# Editing a nanobody against a BapA prefix-like domain

The nanobody in this study covered a surface made of β-strands and neighboring loops on a BapA prefix-like domain-containing protein from *Acinetobacter indicus*. That surface offered aromatic and aliphatic side chains, charged groups and exposed backbone. All structures and effects on binding described here came from computer prediction, and none from laboratory measurement.

Target sequence: MPNIAVTSKETQQLLLSADTNTVTLSENSVVKIDTAIEDVASITREGNAAIVNLKNGEKIVIESYFDDPLDSHHIVFDNGEQLYWAEFANAAGEILPTIKYHFIETIRVC

Starting nanobody: QVQLQESGGGLVQAGGSLRLSCAASGSLSSSNDVGWYRQAPGKQREFVAISVLEFRMYAGSVKGRFTISRDNAKNTVYLQMNSLEPEDTAVYYCNVRRGYTEYWGQGTQVTVSA

Predicted starting complex, target first:
């Protein structure tokens, strides 16, 4: 099971860091998953959950991802060297035909 | 409602720099996603950069050359574009996301000549 870290966008505080395959979101958050993007087969939606389907057949379930239209959650993948943001759904919560991965720079602006 | 107005576009030689600005009509907060997209003639609109929390997210084609920043006191988002290439020629759009709602600017033309 990968490490999953959930950070609140409202408070900037870490809400959860655990080795798990399931998390439930309570507020607008960034979800960082310690998994390489090469290991991700797809990201799908089941009800209001986002499901990260891995190529090895494992699933990571992010409950309540689509529950609140006032939330703009993000999924970020960490391979230990580089972070990637996954663009997988539009603003309406509809899954895109392909996942677009974007590089993340964590340098703070002064 | 949020209204966005881009400025700072123009014609520049390859290797040059431009700084785009996007003025927002409402207050920007740390929980708002602010970003830049671009559309070249005959292509789909593509992601350039987005600011989320302390993260600055970039398309691979612009990483190391472009820098997104924001000044919440001025309600303004910036894109510093360095080492410009002809392939960067496009209309650049500012984007702000507040929950499920997206706001787009009218766009500013950037043209990079060889």
């Amino acid at each position: 099971m990968p490490n999953i870290a959930v950070t609140s966008k409202e408070t900037q505080q870490l809400l959860l860091s655990a080795d798990t395959n399931t998390v439930t979101l309570s507020e607008n958050s960034v979800v960082k998953i310690d998994t390489a993007i090469e290991d991700v087969a797809s990201i799908t939606r089941e009800g209001n959950a986002a499901i990260v389907n891995l190529k090895n057949g494992e699933k990571i379930v992010i409950e309540s991802y689509f529950d609140d239209p006032l939330d703009s959650h993000h999924i970020v993948f960490d391979n230990g060297e580089q972070l990637y943001w996954a663009e997988f759904a539009n603003a309406a919560g509809e899954i895109l035909p392909t996942i677009k991965y974007h590089f993340i720079e964590t340098i703070r602006v002064c | 409602q949020v209204q966005l107005q881009e400025s700072g576009g123009g014609l520049v030689q390859a290797g040059g720099s431009l700084r785009l600005s996007c003025a927002a009509s409402g207050s920007l907060s740390s929980s708002n996603d602010v970003g830049w997209y671009r559309q070249a003639p005959g292509k789909q609109r593509e992601f350039v950069a987005i600011s989320v929390l302390e993260f600055r997210m970039y398309a691979g084609s612009v990483k190391g050359r472009f820098t997104i920043s924001r000044d919440n006191a001025k309600n303004t988002v910036y894109l510093q574009m360095n080492s410009l290439e002809p392939e960067d020629t496009a209309v650049y759009y500012c984007n702000v996301r507040r929950g499920y709602t997206e706001y787009w600017g009218q766009g500013t033309q950037v043209t990079v000549s060889a």

Numbering runs sequentially along each chain rather than following an antibody scheme. At the outset, the binder's CDR2 loop lay along the target strand running through Phe103, Ile104 and Glu105, while framework Phe47 rested against target Trp85 and His102. CDR1 reached target Lys9, and CDR3 approached the loop containing Pro69 and Ser72.

Each step edited the best design so far, called the template, and was compared with it. Edits were carried forward only when the new design was superior.

## Step 1: M57I and Y100P

Together, M57I in CDR2 and Y100P in CDR3 were predicted to improve binding. Binder Met57 had lain against target Trp85 and Ile104; isoleucine kept those partners and added His102, suggesting that a compact, branched side chain suited this patch. Binder Tyr100 had touched target Pro69 and formed a backbone hydrogen bond with it, whereas Pro100 only grazed Leu70. Binder Ser31 also gained contact with target Glu10. Neither edit could be credited alone, and both entered the template.

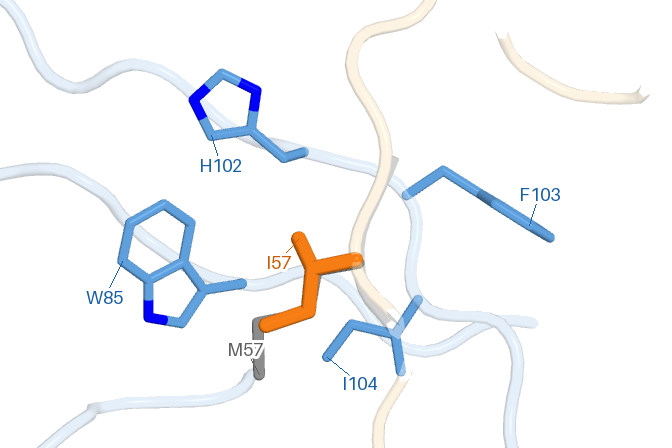
M57I beside target Trp85, His102, Phe103 and Ile104, with the old side chain gray, the new one orange and target residues blue, as in all close-ups. In every panel, a dashed line is a polar contact in that particular model; some don't hold up in repeat predictions, and the text doesn't count them.

## Step 2: I50E and E54Q

With I50E and E54Q, both in CDR2, predicted affinity was much higher. Binder Ile50 had no consistent partner in the template, but glutamate formed a hydrogen bond with target His74, while binder Asp33 lost its own bond to that histidine. Binder Glu54 had only brushed target Glu105 and Ile107; Gln54 made a backbone hydrogen bond with Ile107. A carboxylate is a good acceptor for a histidine NH, although this pair of edits could not show which bond mattered more. Both were carried forward.

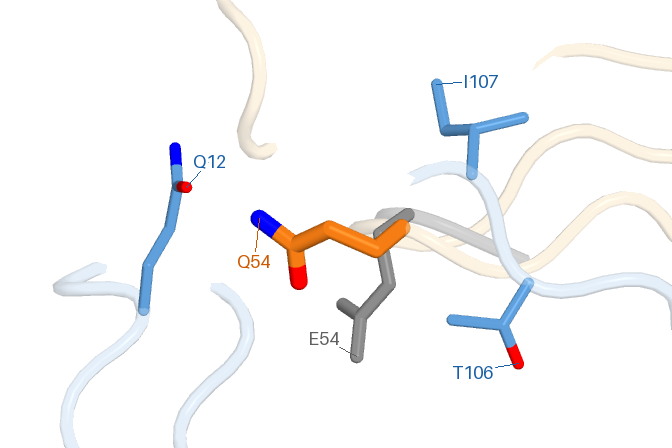
E54Q with target Gln12, Thr106 and Ile107.

## Step 3: D33S and R56Y

The combination of D33S in CDR1 and R56Y in CDR2 was computed to be strongly unfavorable. Binder Asp33 had formed a salt bridge with target Lys9, for which neutral serine could offer only a hydrogen bond. Tyr56 preserved the backbone bond to target Glu105, but its contacts shifted from Ile107 to Glu105 and Arg108, and binder Gln54 lost its bond to Ile107. Either disturbance could have been responsible, and the template stood.

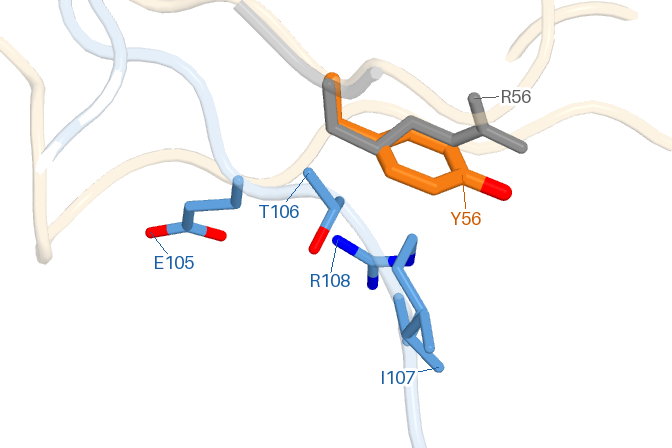
R56Y with target Glu105, Thr106, Ile107 and Arg108.

## Step 4: E50P and L53F

The design bearing E50P and L53F in CDR2 was far inferior by the score. In the template, binder Glu50 bonded to target His74, and Leu53 nestled among target Thr7, Lys9, Gln12 and Val30. The edited nanobody could not be placed reliably on the target, so no new contacts could be read. Proline might have distorted the backbone, or phenylalanine might have crowded the leucine site. Both were discarded.

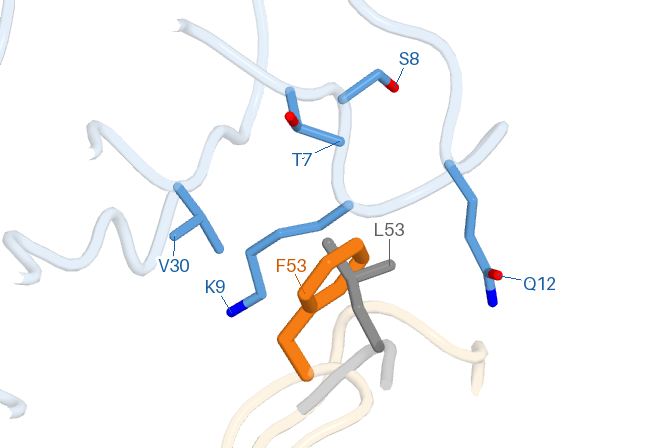
L53F with target Thr7, Ser8, Lys9, Gln12 and Val30.

## Step 5: E50Y and R97S

Pairing E50Y in CDR2 with R97S in CDR3 greatly reduced predicted binding. Binder Tyr50 leaned against target Trp85 instead of bonding to His74, which again bonded to binder Asp33. Binder Arg97 had touched and hydrogen-bonded to target Ser72, but the much shorter serine found no steady partner. Binder Phe55 also lost contact with target Thr106. The pair was not kept.

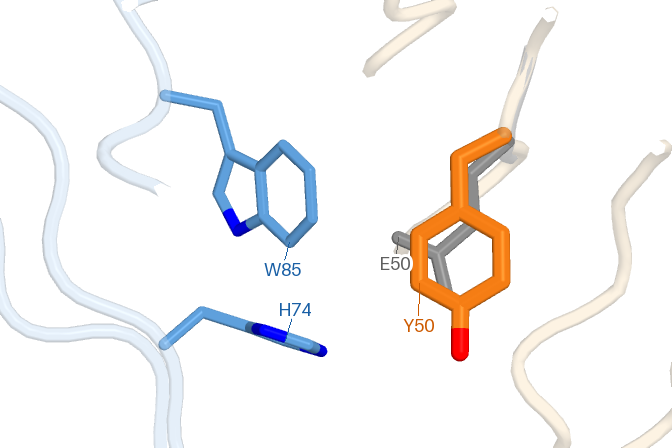
E50Y with target His74 and Trp85.

## Step 6: E50Y

On its own, E50Y was predicted to impair binding, though less severely than the preceding pair. Tyrosine again traded the bond to target His74 for contact with Trp85. Binder Ser31 and Asp33 gained hydrogen bonds, but Leu53 and Phe55 lost contact with target Gln12 and Val30, respectively. An aromatic ring thus seemed a poor substitute for the carboxylate, and the larger loss in step 5 implied an additional cost from R97S. Glu50 stayed.

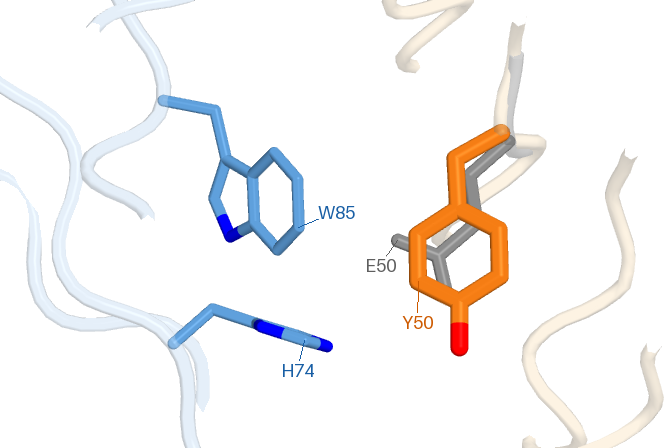
The single edit E50Y beside target His74 and Trp85.

## Step 7: S30T

Predicted affinity was lower after S30T in CDR1. Binder Ser30 had hydrogen-bonded to target Gln12, which threonine scarcely reached. Both residues carry a hydroxyl, so the added methyl group may have turned it away from its partner. Serine was retained.

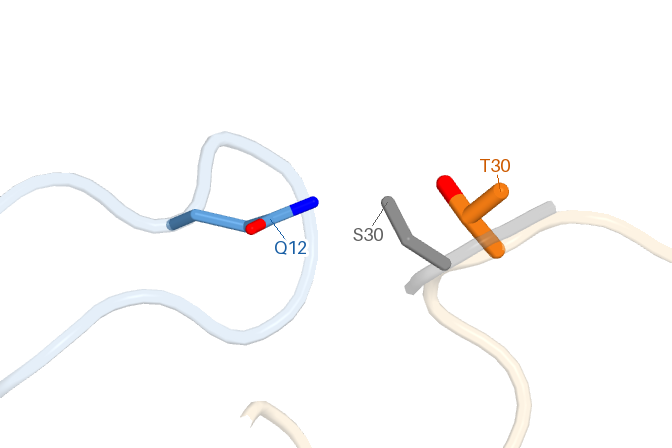
S30T beside target Gln12.

## Step 8: D33N and I57L

D33N in CDR1, combined with I57L in CDR2, was predicted to impair binding severely. Binder Asn33 formed hydrogen bonds with target Lys9 and Ser72 but lacked the charge for a salt bridge. Leu57 kept contact with target Trp85 and Ile104 while losing His102. Each edit preserved size and changed something subtler, charge in one case and branching in the other. Their costs could not be separated, and neither was adopted.

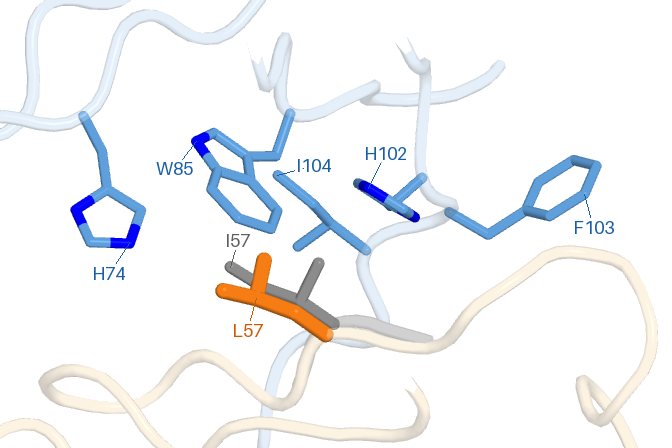
I57L with target His74, Trp85, His102, Phe103 and Ile104.

## Step 9: D33G

The single CDR1 edit D33G gave a design that was far inferior by the score. Glycine lost the salt bridge to target Lys9 and made no lasting contact. Binder Ser31, Val52 and Leu53 also lost contact with target Glu10, His74 and Thr7, respectively, although added backbone flexibility might have contributed. Serine, asparagine and glycine had now all appeared in much poorer designs, pointing to the negative charge as the important feature. Asp33 remained.

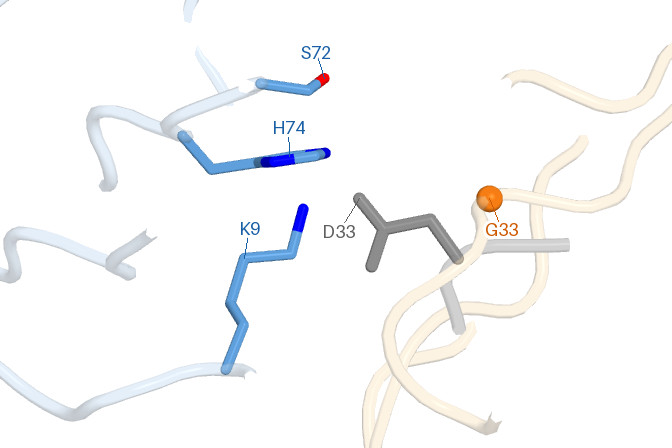
D33G with target Lys9, Ser72 and His74.

## Step 10: V52I and R56L

Predicted binding was reduced by V52I and R56L in CDR2. Binder Val52 had touched both target Lys9 and His74, whereas the larger isoleucine kept only His74. Leu56 reproduced arginine's backbone bond to target Glu105 and its contact with Ile107. Elsewhere, binder Phe55 lost target Val30, while Pro100 gained Pro69. A poorer fit at position 52 was plausible, but so was a cost from removing arginine's charge near Glu105. The template was unchanged.

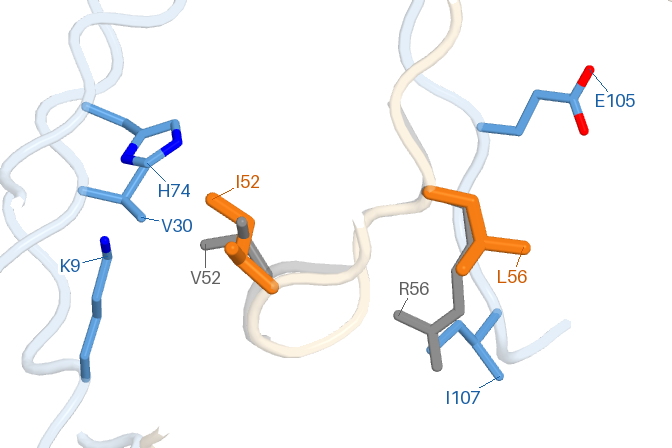
R56L and V52I with target Lys9, Val30, His74, Glu105 and Ile107.

## Step 11: E102Q

E102Q in CDR3 was computed to be favorable. Binder Glu102 had no steady partner, and glutamine made only a glancing contact with target Ala91. Binder Pro100 meanwhile shifted from target Leu70 to Pro69. These small changes did not explain the gain well; removing a negative charge may have eased repulsion from an acidic target. Gln102 joined the template.

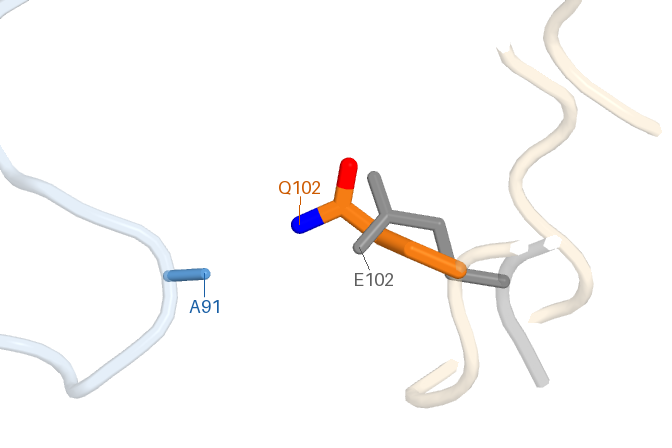
E102Q beside target Ala91.

## Step 12: I57M and P100Y

Restoring the starting residues through I57M and P100Y made predicted affinity much lower. Binder Met57 kept target Trp85 and Ile104 but exchanged His102 for His74. Tyr100 lay against target Asp68 and Leu70 rather than Pro69, and binder Phe55 lost target Thr106. The result confirmed the value of the step 1 pair in the prediction, again without dividing the credit. Ile57 and Pro100 were retained.

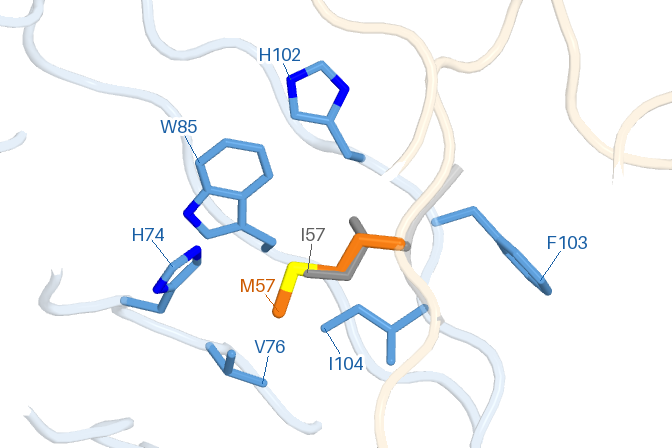
I57M with target His74, Val76, Trp85, His102, Phe103 and Ile104.

## Step 13: R56K and P100I

R56K in CDR2 and P100I in CDR3 were together computed to be highly unfavorable. Binder Lys56 kept the positive charge and the backbone bond to target Glu105 but lost contact with Ile107. Nearby, binder Gln54 lost its bond to Ile107 and Phe55 lost Thr106. Ile100 merely skimmed target Asp68, Leu70 and Asp71, where proline had rested on Pro69. Looser strand pairing or the loss of proline's rigidity could have explained the drop. Neither edit was kept.

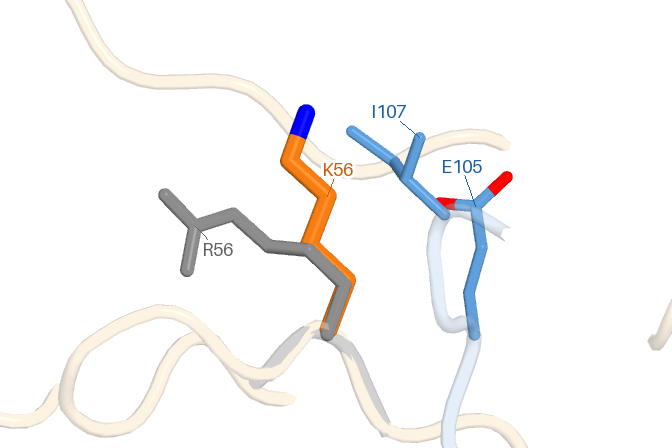
R56K with target Glu105 and Ile107.

## Step 14: Q54E

Predicted binding was essentially unchanged by Q54E in CDR2. Like glutamine, binder Glu54 touched target Thr106 and bonded to Ile107 through the backbone, an interaction that needs no particular side-chain charge. Because this reversed half of step 2 without penalty, I50E was probably the main source of that earlier gain. Gln54 stayed in the template.

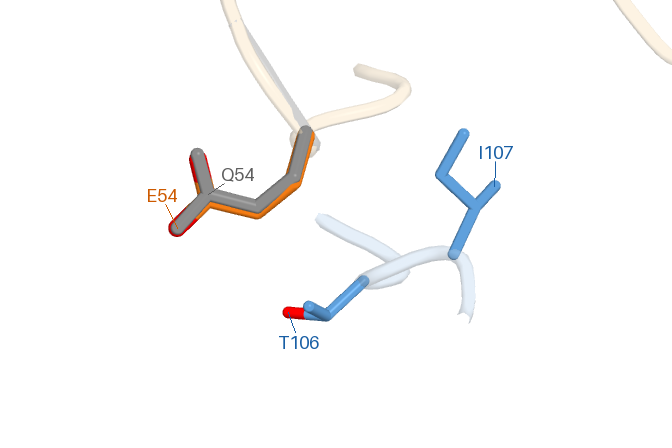
Q54E with target Thr106 and Ile107.

## Step 15: F55M

The CDR2 edit F55M was about neutral by the score. Binder Phe55 had lain among target Val30, Leu83, Ile104 and Thr106. Methionine kept Val30 and Ile104 and reached Val76 in place of the others. This greasy site apparently needed hydrophobic bulk more than an aromatic ring. With no gain, phenylalanine was kept.

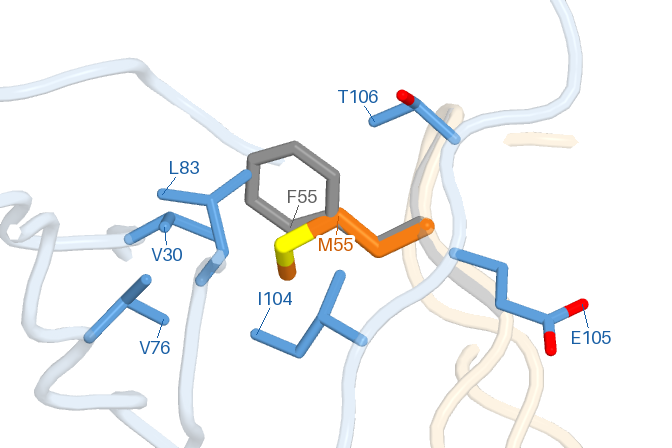
F55M with target Val30, Val76, Leu83, Ile104, Glu105 and Thr106.

## Step 16: R97M

R97M in CDR3 left predicted affinity about the same. Binder Met97 lay against target Ser72 just as arginine had. Set beside the serine of step 5, this suggested that reach mattered more here than positive charge. The template kept Arg97.

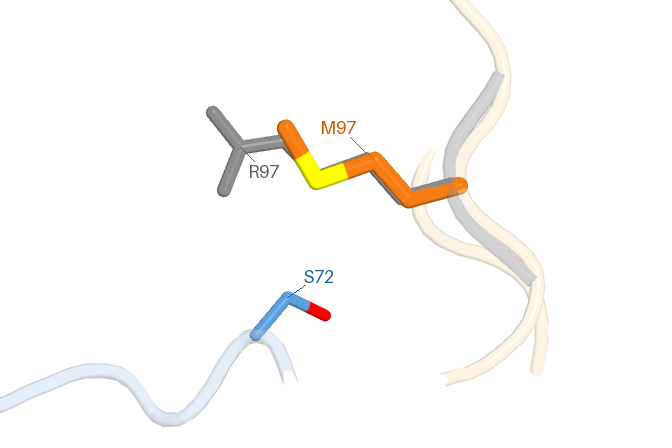
R97M beside target Ser72.

## Step 17: S31L and G99A

S31L in CDR1 and G99A in CDR3 were jointly predicted to impair binding. Binder Ser31 had touched target Glu10, but leucine found no regular partner. Gly99 had made a backbone hydrogen bond to target Ser72, whereas alanine only brushed Leu70. Binder Pro100 gained contact with Leu70, but Ser30 lost its bond to target Gln12, and Asp33 fitted less closely against Lys9. Added bulk may have displaced either loop, and both edits were dropped.

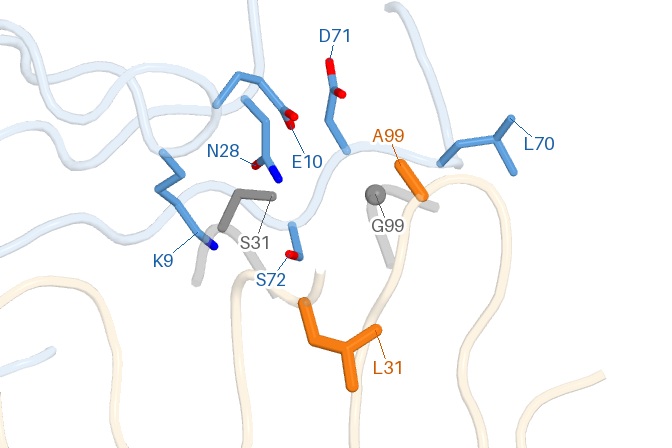
G99A and S31L with target Lys9, Glu10, Asn28, Leu70, Asp71 and Ser72.

## The final design

The best design was the template produced in step 11, carrying I50E, E54Q, M57I, Y100P and E102Q. Its predicted binding was greatly improved over the start, and its interface was modelled with confidence.

Final nanobody: QVQLQESGGGLVQAGGSLRLSCAASGSLSSSNDVGWYRQAPGKQREFVAESVLQFRIYAGSVKGRFTISRDNAKNTVYLQMNSLEPEDTAVYYCNVRRGPTQYWGQGTQVTVSA

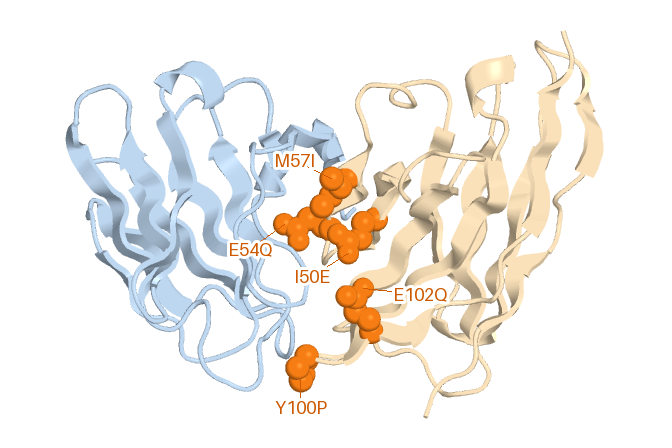
The final complex, with the target pale blue, the binder pale orange and side chains that differ from the start shown as orange spheres.

## What this target wants from a binder

The predictions favored acidic side chains at two binder positions: Asp33 for a salt bridge to target Lys9, and Glu50 for a hydrogen bond to His74. Neutral residues at 33 and tyrosine at 50 were best avoided. Acidity was not useful everywhere, since glutamine was preferred at the peripheral binder position 102.

Along the target strand from Phe103 to Ile107, the favored designs made backbone bonds through binder residues 54, 56 and 58, with either glutamine or glutamate acceptable at 54. Hydrophobic contact came from phenylalanine or methionine at 55 beside target Val30 and Ile104, and from Phe47 and Ile57 against target Trp85 and His102.

At the margins, the predictions favored serine over threonine at binder position 30 and a long side chain at 97. Ser31, Val52, Leu53, Arg56, Ile57, Gly99 and Pro100 were also best preserved, though they were changed only in pairs, leaving their individual importance uncertain.